Side-chain edits in a minibinder against an HPt domain-containing protein

The target, an HPt domain-containing protein from Pseudomonadota: MPTTPPPPPINRHWVLEQIGDDEDLLREIAAVFMLDSPDLRQRLADCLSSGDAAALHATAHCAKSAVGNFGSPLAVAAAVALEEAAKTGDTAALPALTTQLCSALLSVEEALQREVLNP

The starting 68-residue minibinder: RRLTPGERAETYRRMQEVAAKLRAARAIREANAGEGIVAAINRELAALAKELRRLLHIFFGPKFDGDN

The predicted pose of the binder on its target:
């Protein structure tokens, strides 16, 4: 267990600062992510299985944008790492980085459910 | 690729508009959950979600997207 807690999966305060404390807008942004994220996770798994590094790169790029809306440093870092590895052809790293991004996406989903959609 | 304050305000206003339409469409879907119009409502929700994603990319994207 770390001696300091890891960064939270989302930063609700940061997002609200960006959008003028508009709680209704935050709920809608979160609702759209909840539609998108399971599909992104499935696409990541499919791309890895098929060995399609270009599709993996594109999907990681989409995931990066999607999680960036929520002040999600761990999820953004996971997406950037996978995006870069797929771009540079580091195929040995792709399975672990894909799993890491999928886990990060799940963590964002759970945090949005807890903090925004079902507080 | 920085938004001017005016561009940021306009993007924010449009996001509010799309979010309001999403809320309204979702309420109609909930009221009609056992009805045959759910497919049409789902298509409208998908189009509105696509528009909101586009606006979010404009609004937040420069912080995480670099120049690509």
């Amino acid at each position: 267990m770390p001696t300091t807690p890891p960064p939270p999966p989302i930063n609700r305060h940061w997002v609200l600062e960006q959008i003028g404390d508009d709680e209704d807008l935050l709920r809608e942004i979160a609702a759209v992510f909840m539609l998108d994220s399971p599909d992104l996770r499935q696409r990541l798994a499919d791309c890895l299985s098929s060995g399609d590094a270009a599709a993996l790169h594109a999907t990681a790029h989409c995931a990066k944008s999607a999680v960036g809306n929520f002040g999600s440093p761990l999820a953004v870092a996971a997406a950037v790492a996978l995006e870069e590895a797929a771009k540079t052809g580091d195929t040995a790293a792709l399975p672990a980085l894909t799993t890491q991004l999928c886990s990060a996406l799940l963590s964002v989903e759970e945090a949005l459910q807890r903090e925004v959609l079902n507080p | 690729r920085r938004l001017t304050p005016g561009e940021r305000a306009e993007t924010y206003r449009r996001m509010q508009e799309v979010a309001a339409k999403l809320r309204a469409a979702r309420a109609i879907r909930e009221a009609n959950a056992g009805e045959g119009i759910v497919a049409a409502i789902n298509r409208e929700l998908a189009a509105l979600a696509k528009e909101l994603r586009r606006l979010l990319h404009i609004f937040f994207g420069p912080k995480f997207d670099g120049d690509n």

The site is mostly helical. The target offers hydrophobic side chains (W14, I19, L25, I29, V32, V76), acidic ones (D22, D24, E28, D36) and a stretch comprising K64, S65, G68 and N69. Binder helix 1 runs past target Q18, I19, D22, L25 and E28, while helix 2 reaches W14, Q18, I29, D36 and the region around N69.

All the structures and binding outcomes here are predictions, with no experimental measurements behind them. Each mutant is built on the best design so far, called the reference, and compared with it.

1. The takeaway for F64Y is that predicted binding holds steady. Binder F64, at the end of helix 2, rests against target G68 and V76. Tyrosine keeps both contacts and adds a hydrogen bond to the G68 backbone, which may only repay the cost of taking a polar group out of water. The starting design remains the reference.

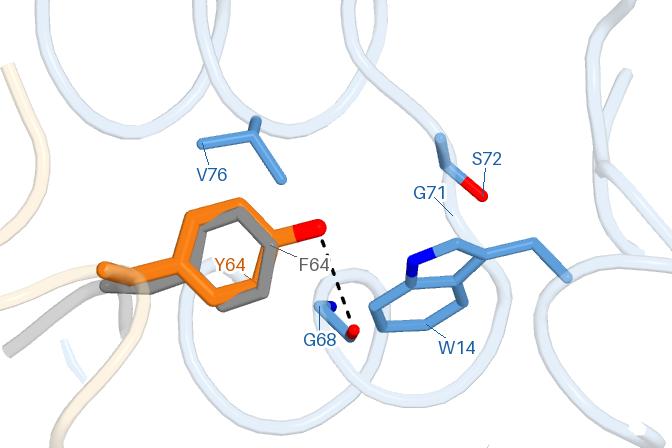
F64Y, with the old side chain in gray, the new one in orange and target W14, G68, G71, S72 and V76 in blue. Throughout, dashed lines are the polar contacts of just the one model drawn; the description keeps to bonds found in a majority of the models.

2. With K63F introduced, predicted affinity rises. The helix 2 lysine hydrogen-bonds to target Q18, whereas phenylalanine lies against both W14 and Q18. Nearby, binder F64 gains contact with target K64 and S65, and binder D65 forms a salt bridge with target K64. Covering the tryptophan with a nonpolar group is plausibly worth more than the lost hydrogen bond. K63F is carried forward.

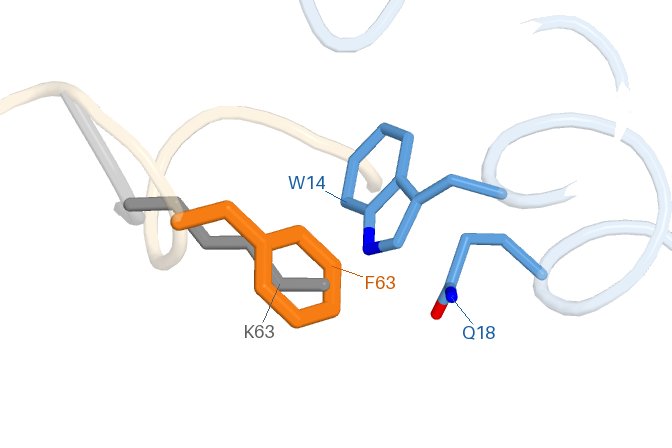
K63F beside target W14 and Q18.

3. The binder is changed by R26K, and what follows is stronger predicted binding. Both arginine and lysine form a salt bridge from helix 1 to target E28, so the charge pairing is preserved. The contacts don't explain why lysine does better. R26K joins the reference.

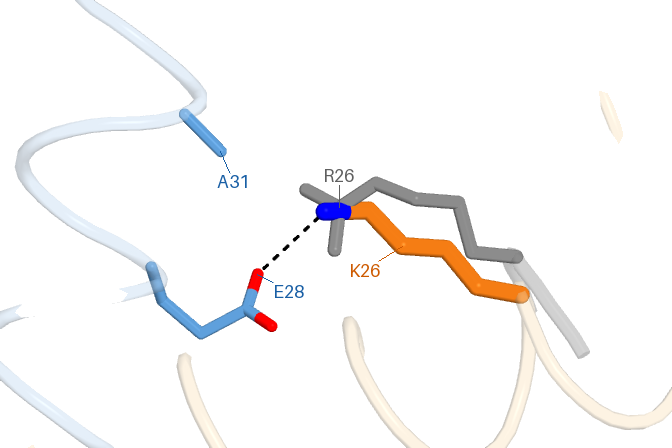
R26K with target E28 and A31.

4. For R53F, computed affinity declines from the reference. The helix 2 arginine lies along target V32 and D36 and forms a salt bridge with the latter. Phenylalanine gives all this up for a contact with target A66. Binder Q16 also loses its hydrogen bond to target D22, and binder F63 its contact with Q18. A neutral ring cannot pair with the aspartate, which probably contributes to the decline. R53 stays.

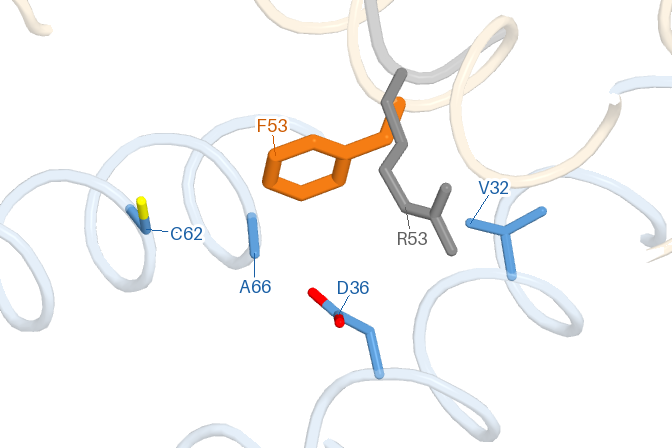
R53F among target V32, D36, C62 and A66.

5. When introduced into this binder, F60I severely impairs predicted binding. F60, on helix 2, sits against target W14, Q18 and N69, and isoleucine still reaches all of them. Elsewhere, binder F63 loses target Q18 and binder F64 loses S65, while binder Y12, L52 and D67 gain interactions with target D22, I29 and K64, respectively. A likely reading is that a short, branched side chain cannot fill the space as a broad ring does, even with the same neighbours. F60 is retained.

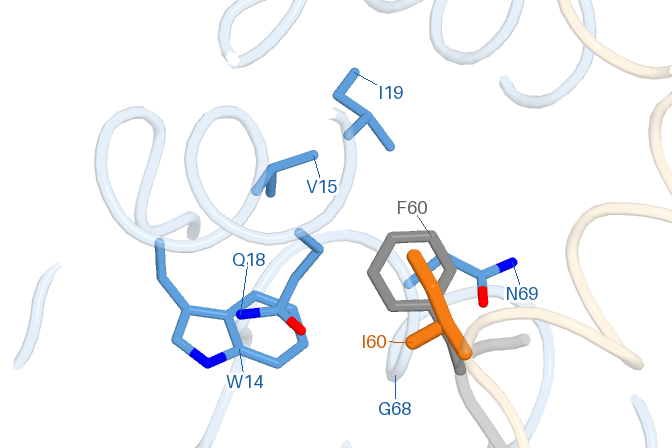
F60I surrounded by target W14, V15, Q18, I19, G68 and N69.

6. F64Y in the current binder strengthens predicted binding. In this reference, binder F64 touches target K64, S65 and G68 but no longer V76. Tyrosine keeps those contacts and reaches V76 too, although binder H57 loses its hydrogen bond to target S65. The same edit is neutral in mutant 1, where phenylalanine already touches V76, so the extra reach may matter only in the background of K63F+R26K. This time F64Y is carried forward.

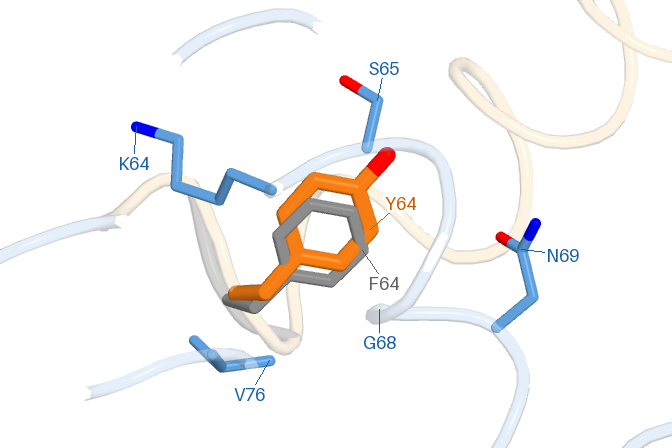
F64Y with target K64, S65, G68, N69 and V76.

7. The upshot of F63M is that modelled binding stays about level. Methionine takes over the ring's contacts with target W14 and Q18, and binder H57 and Y64 each gain a hydrogen bond to target S65. Taken with mutant 2, this suggests that position 63 benefits from a sizeable nonpolar side chain, which need not be aromatic. The reference keeps F63.

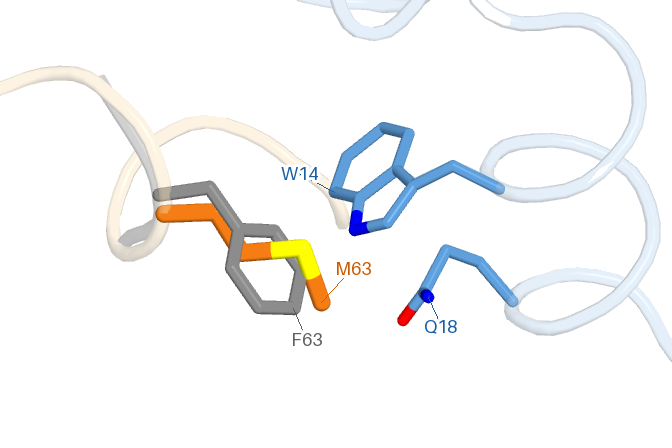
F63M next to target W14 and Q18.

8. With R23P in place, predicted affinity falls sharply. Arginine and proline both touch target E28, and binder L22 gains a contact with it too, so lost contacts don't account for the drop. The backbone is the likelier cause: position 23 lies in helix 1, and proline lacks the amide hydrogen needed for a helical hydrogen bond. The edit is dropped.

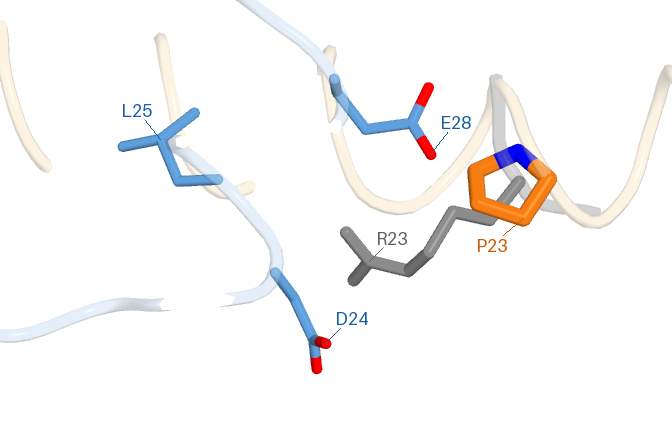
R23P facing target D24, L25 and E28.

9. Changing the binder by F60T leads to much weaker predicted binding. Threonine hydrogen-bonds to target N69 but gives up the ring's packing against W14, Q18 and N69. Binder R8 and F63 also let go of target Q18, and binder Y64 of target K64. New interactions of binder L52 with target I29 and binder H57 with S65 do not make up the difference. A small polar residue seems a poor substitute for so much nonpolar surface, and F60 stays.

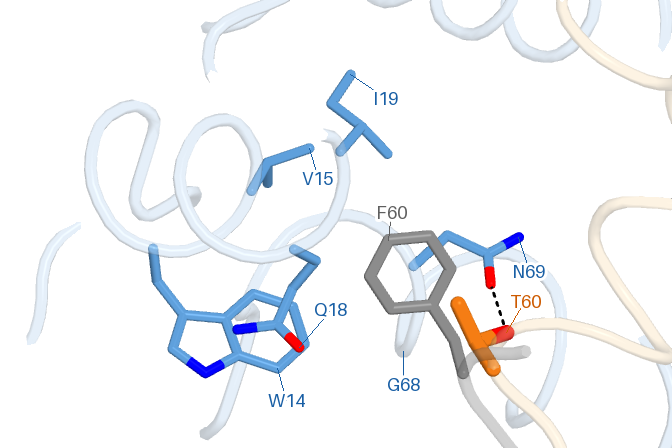
F60T amid target W14, V15, Q18, I19, G68 and N69.

10. For L52M, computed affinity shows no real departure from the reference. The helix 2 leucine only grazes target E28, I29 and V32. Methionine makes firmer contact with V32, but binder R53 loses its own contact there, so the two changes may cancel. L52 is kept.

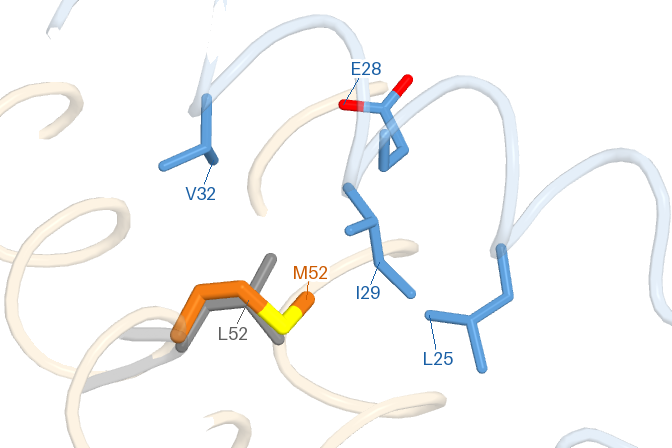
L52M near target L25, E28, I29 and V32.

11. Introduced into the reference that now carries Y64, F60I again greatly impairs predicted binding. Isoleucine keeps only target N69, losing W14 and Q18, and binder R8, F59 and F63 all lose their interactions with Q18. Binder L52 gains target I29 and binder H57 bonds to S65, without rescuing the mutant. A large loss in both backgrounds suggests that the ring at position 60 anchors this part of the interface. The reference is unchanged.

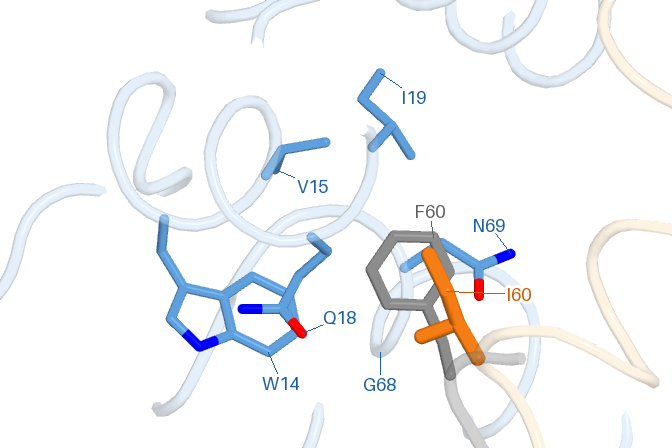
F60I shown with target W14, V15, Q18, I19, G68 and N69.

12. The takeaway for A19K is that expected binding hardly moves. The helix 1 alanine touches target E28, while lysine instead lies along D24 and L25 and forms a salt bridge with D22. Binder R23 gains a salt bridge to target D24, and binder L22 and L52 pick up E28 and I29, respectively. The cost of desolvating charges and ordering a flexible chain may offset these additions. A19 remains.

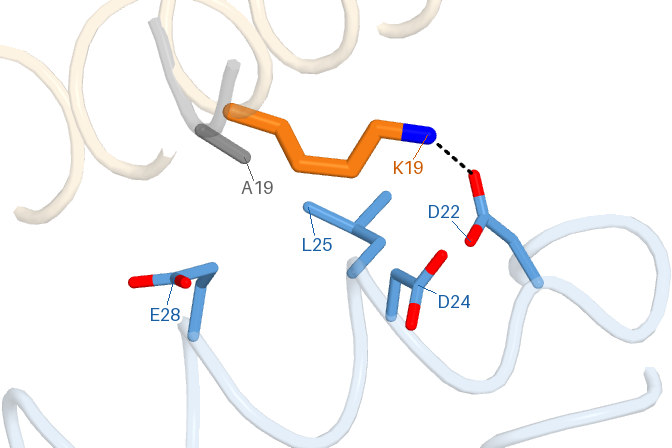
A19K opposite target D22, D24, L25 and E28.

13. With K26E introduced, predicted affinity falls. The salt bridge from helix 1 to target E28 is replaced by two negative charges close together. Lost attraction and added repulsion are the natural explanation, consistent with both arginine and lysine pairing with E28 from this position. The reference keeps K26.

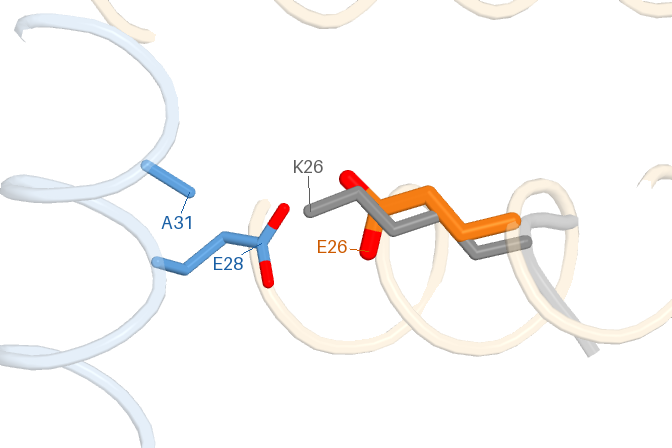
K26E alongside target E28 and A31.

14. The binder is changed by L56I, and a large loss of predicted binding follows. Both isomers contact target I29 and N69 from helix 2. However, binder R8 loses its hydrogen bond to target Q18, and binder Y64 and D65 both disengage from target K64, while binder L52 gains V32. Isoleucine branches closer to the backbone and favors helices less, so it may alter how the helix seats on the target. L56 stays.

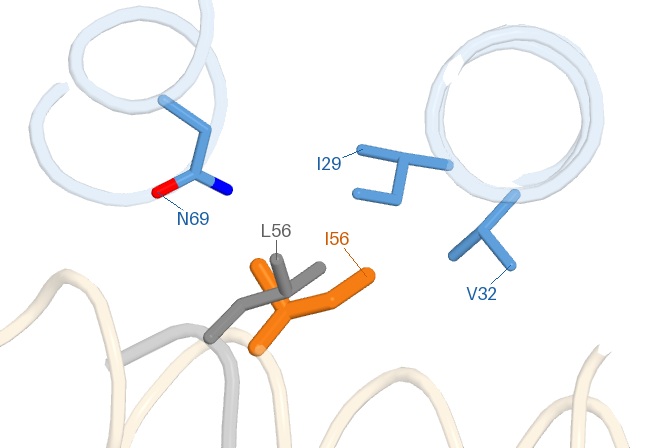
L56I with target I29, V32 and N69.

15. For Y12L, computed affinity improves over the reference. The helix 1 tyrosine touches target I19 and L25 and hydrogen-bonds to the I19 backbone. Leucine keeps only the packing against I19, while binder F60 gains a contact with that same residue and binder F63 loses target Q18. Perhaps the smaller side chain lets F60 settle closer to I19, outweighing what is lost. Y12L is carried forward.

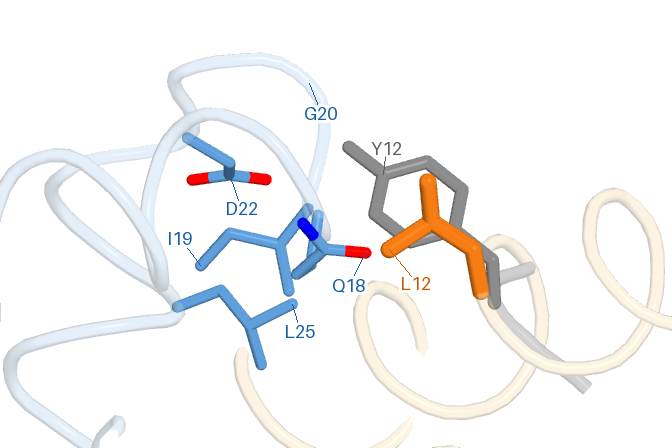
Y12L beside target Q18, I19, G20, D22 and L25.

16. When introduced into this binder, R23Y has little effect on predicted binding. Arginine lies against target D24 and E28 in this reference, whereas tyrosine only brushes E28. Those contacts evidently contribute little, which supports blaming the backbone for the proline result in mutant 8. R23 is retained.

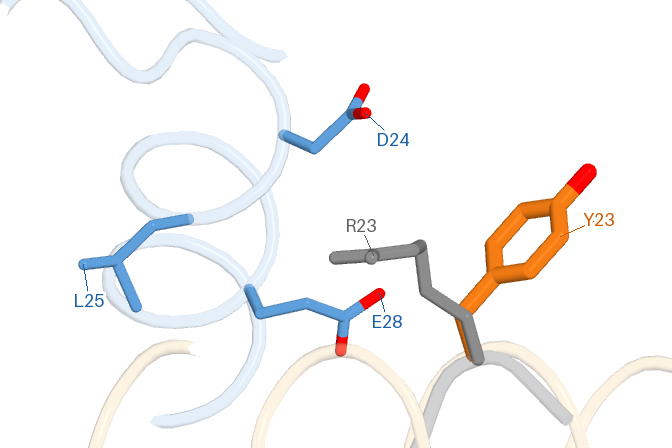
R23Y across from target D24, L25 and E28.

17. H57Q in the binder leaves predicted binding about as it is. The helix 2 histidine has only glancing contact with target S65 in this reference, and the same goes for glutamine. With so little engagement, either polar side chain appears to serve. H57 stays.

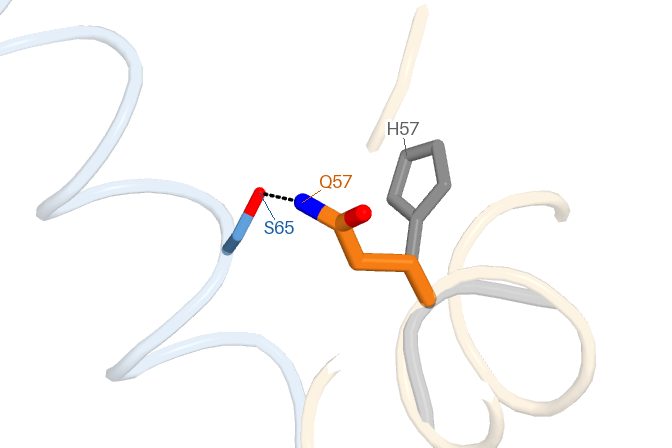
H57Q near target S65.

The best design overall carries Y12L+R26K+K63F+F64Y. It is predicted to bind far better than the start, and its interface is modelled with confidence.

Its sequence: RRLTPGERAETLRRMQEVAAKLRAAKAIREANAGEGIVAAINRELAALAKELRRLLHIFFGPFYDGDN

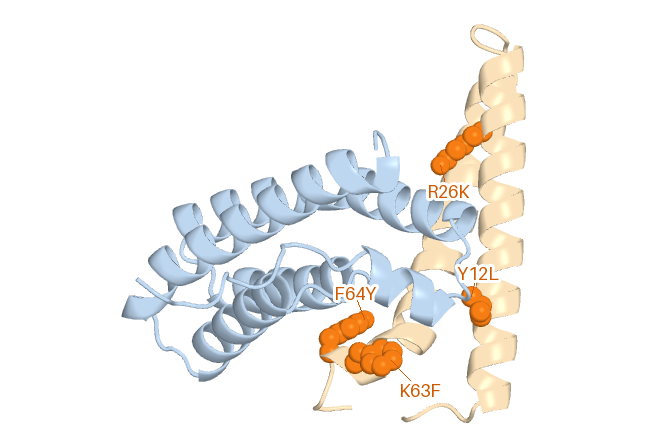
The whole final complex, with the target in pale blue, the binder in pale orange and the side chains that differ from the start as orange spheres.

As for what this target wants, the predictions favor a closely fitted hydrophobic core on binder helix 2. F60 covers target W14, Q18, I19 and N69, and L56 meets target I29 and N69. Shape appears to matter as much as hydrophobicity, since isoleucine is very costly at either position. Binder F59 also lies against target Q18 and I19, though no mutant tests it.

Around that core, the predictions favor phenylalanine or methionine at binder position 63 against target W14, and leucine over tyrosine at 12 against target I19. Tyrosine at 64 spans target K64, S65, G68 and V76, with a benefit that appears in the K63F+R26K background. The target's acids call for positive partners: lysine at binder position 26 for E28, and arginine at 53 for D36. Binder positions 19, 23, 52 and 57 are more forgiving, each accepting a substitution with little predicted change.

The edits to avoid, by these predictions, are small or beta-branched residues at binder position 60, isoleucine at 56, proline at 23, a negative charge facing target E28, and trading the salt bridge with target D36 for an aromatic ring.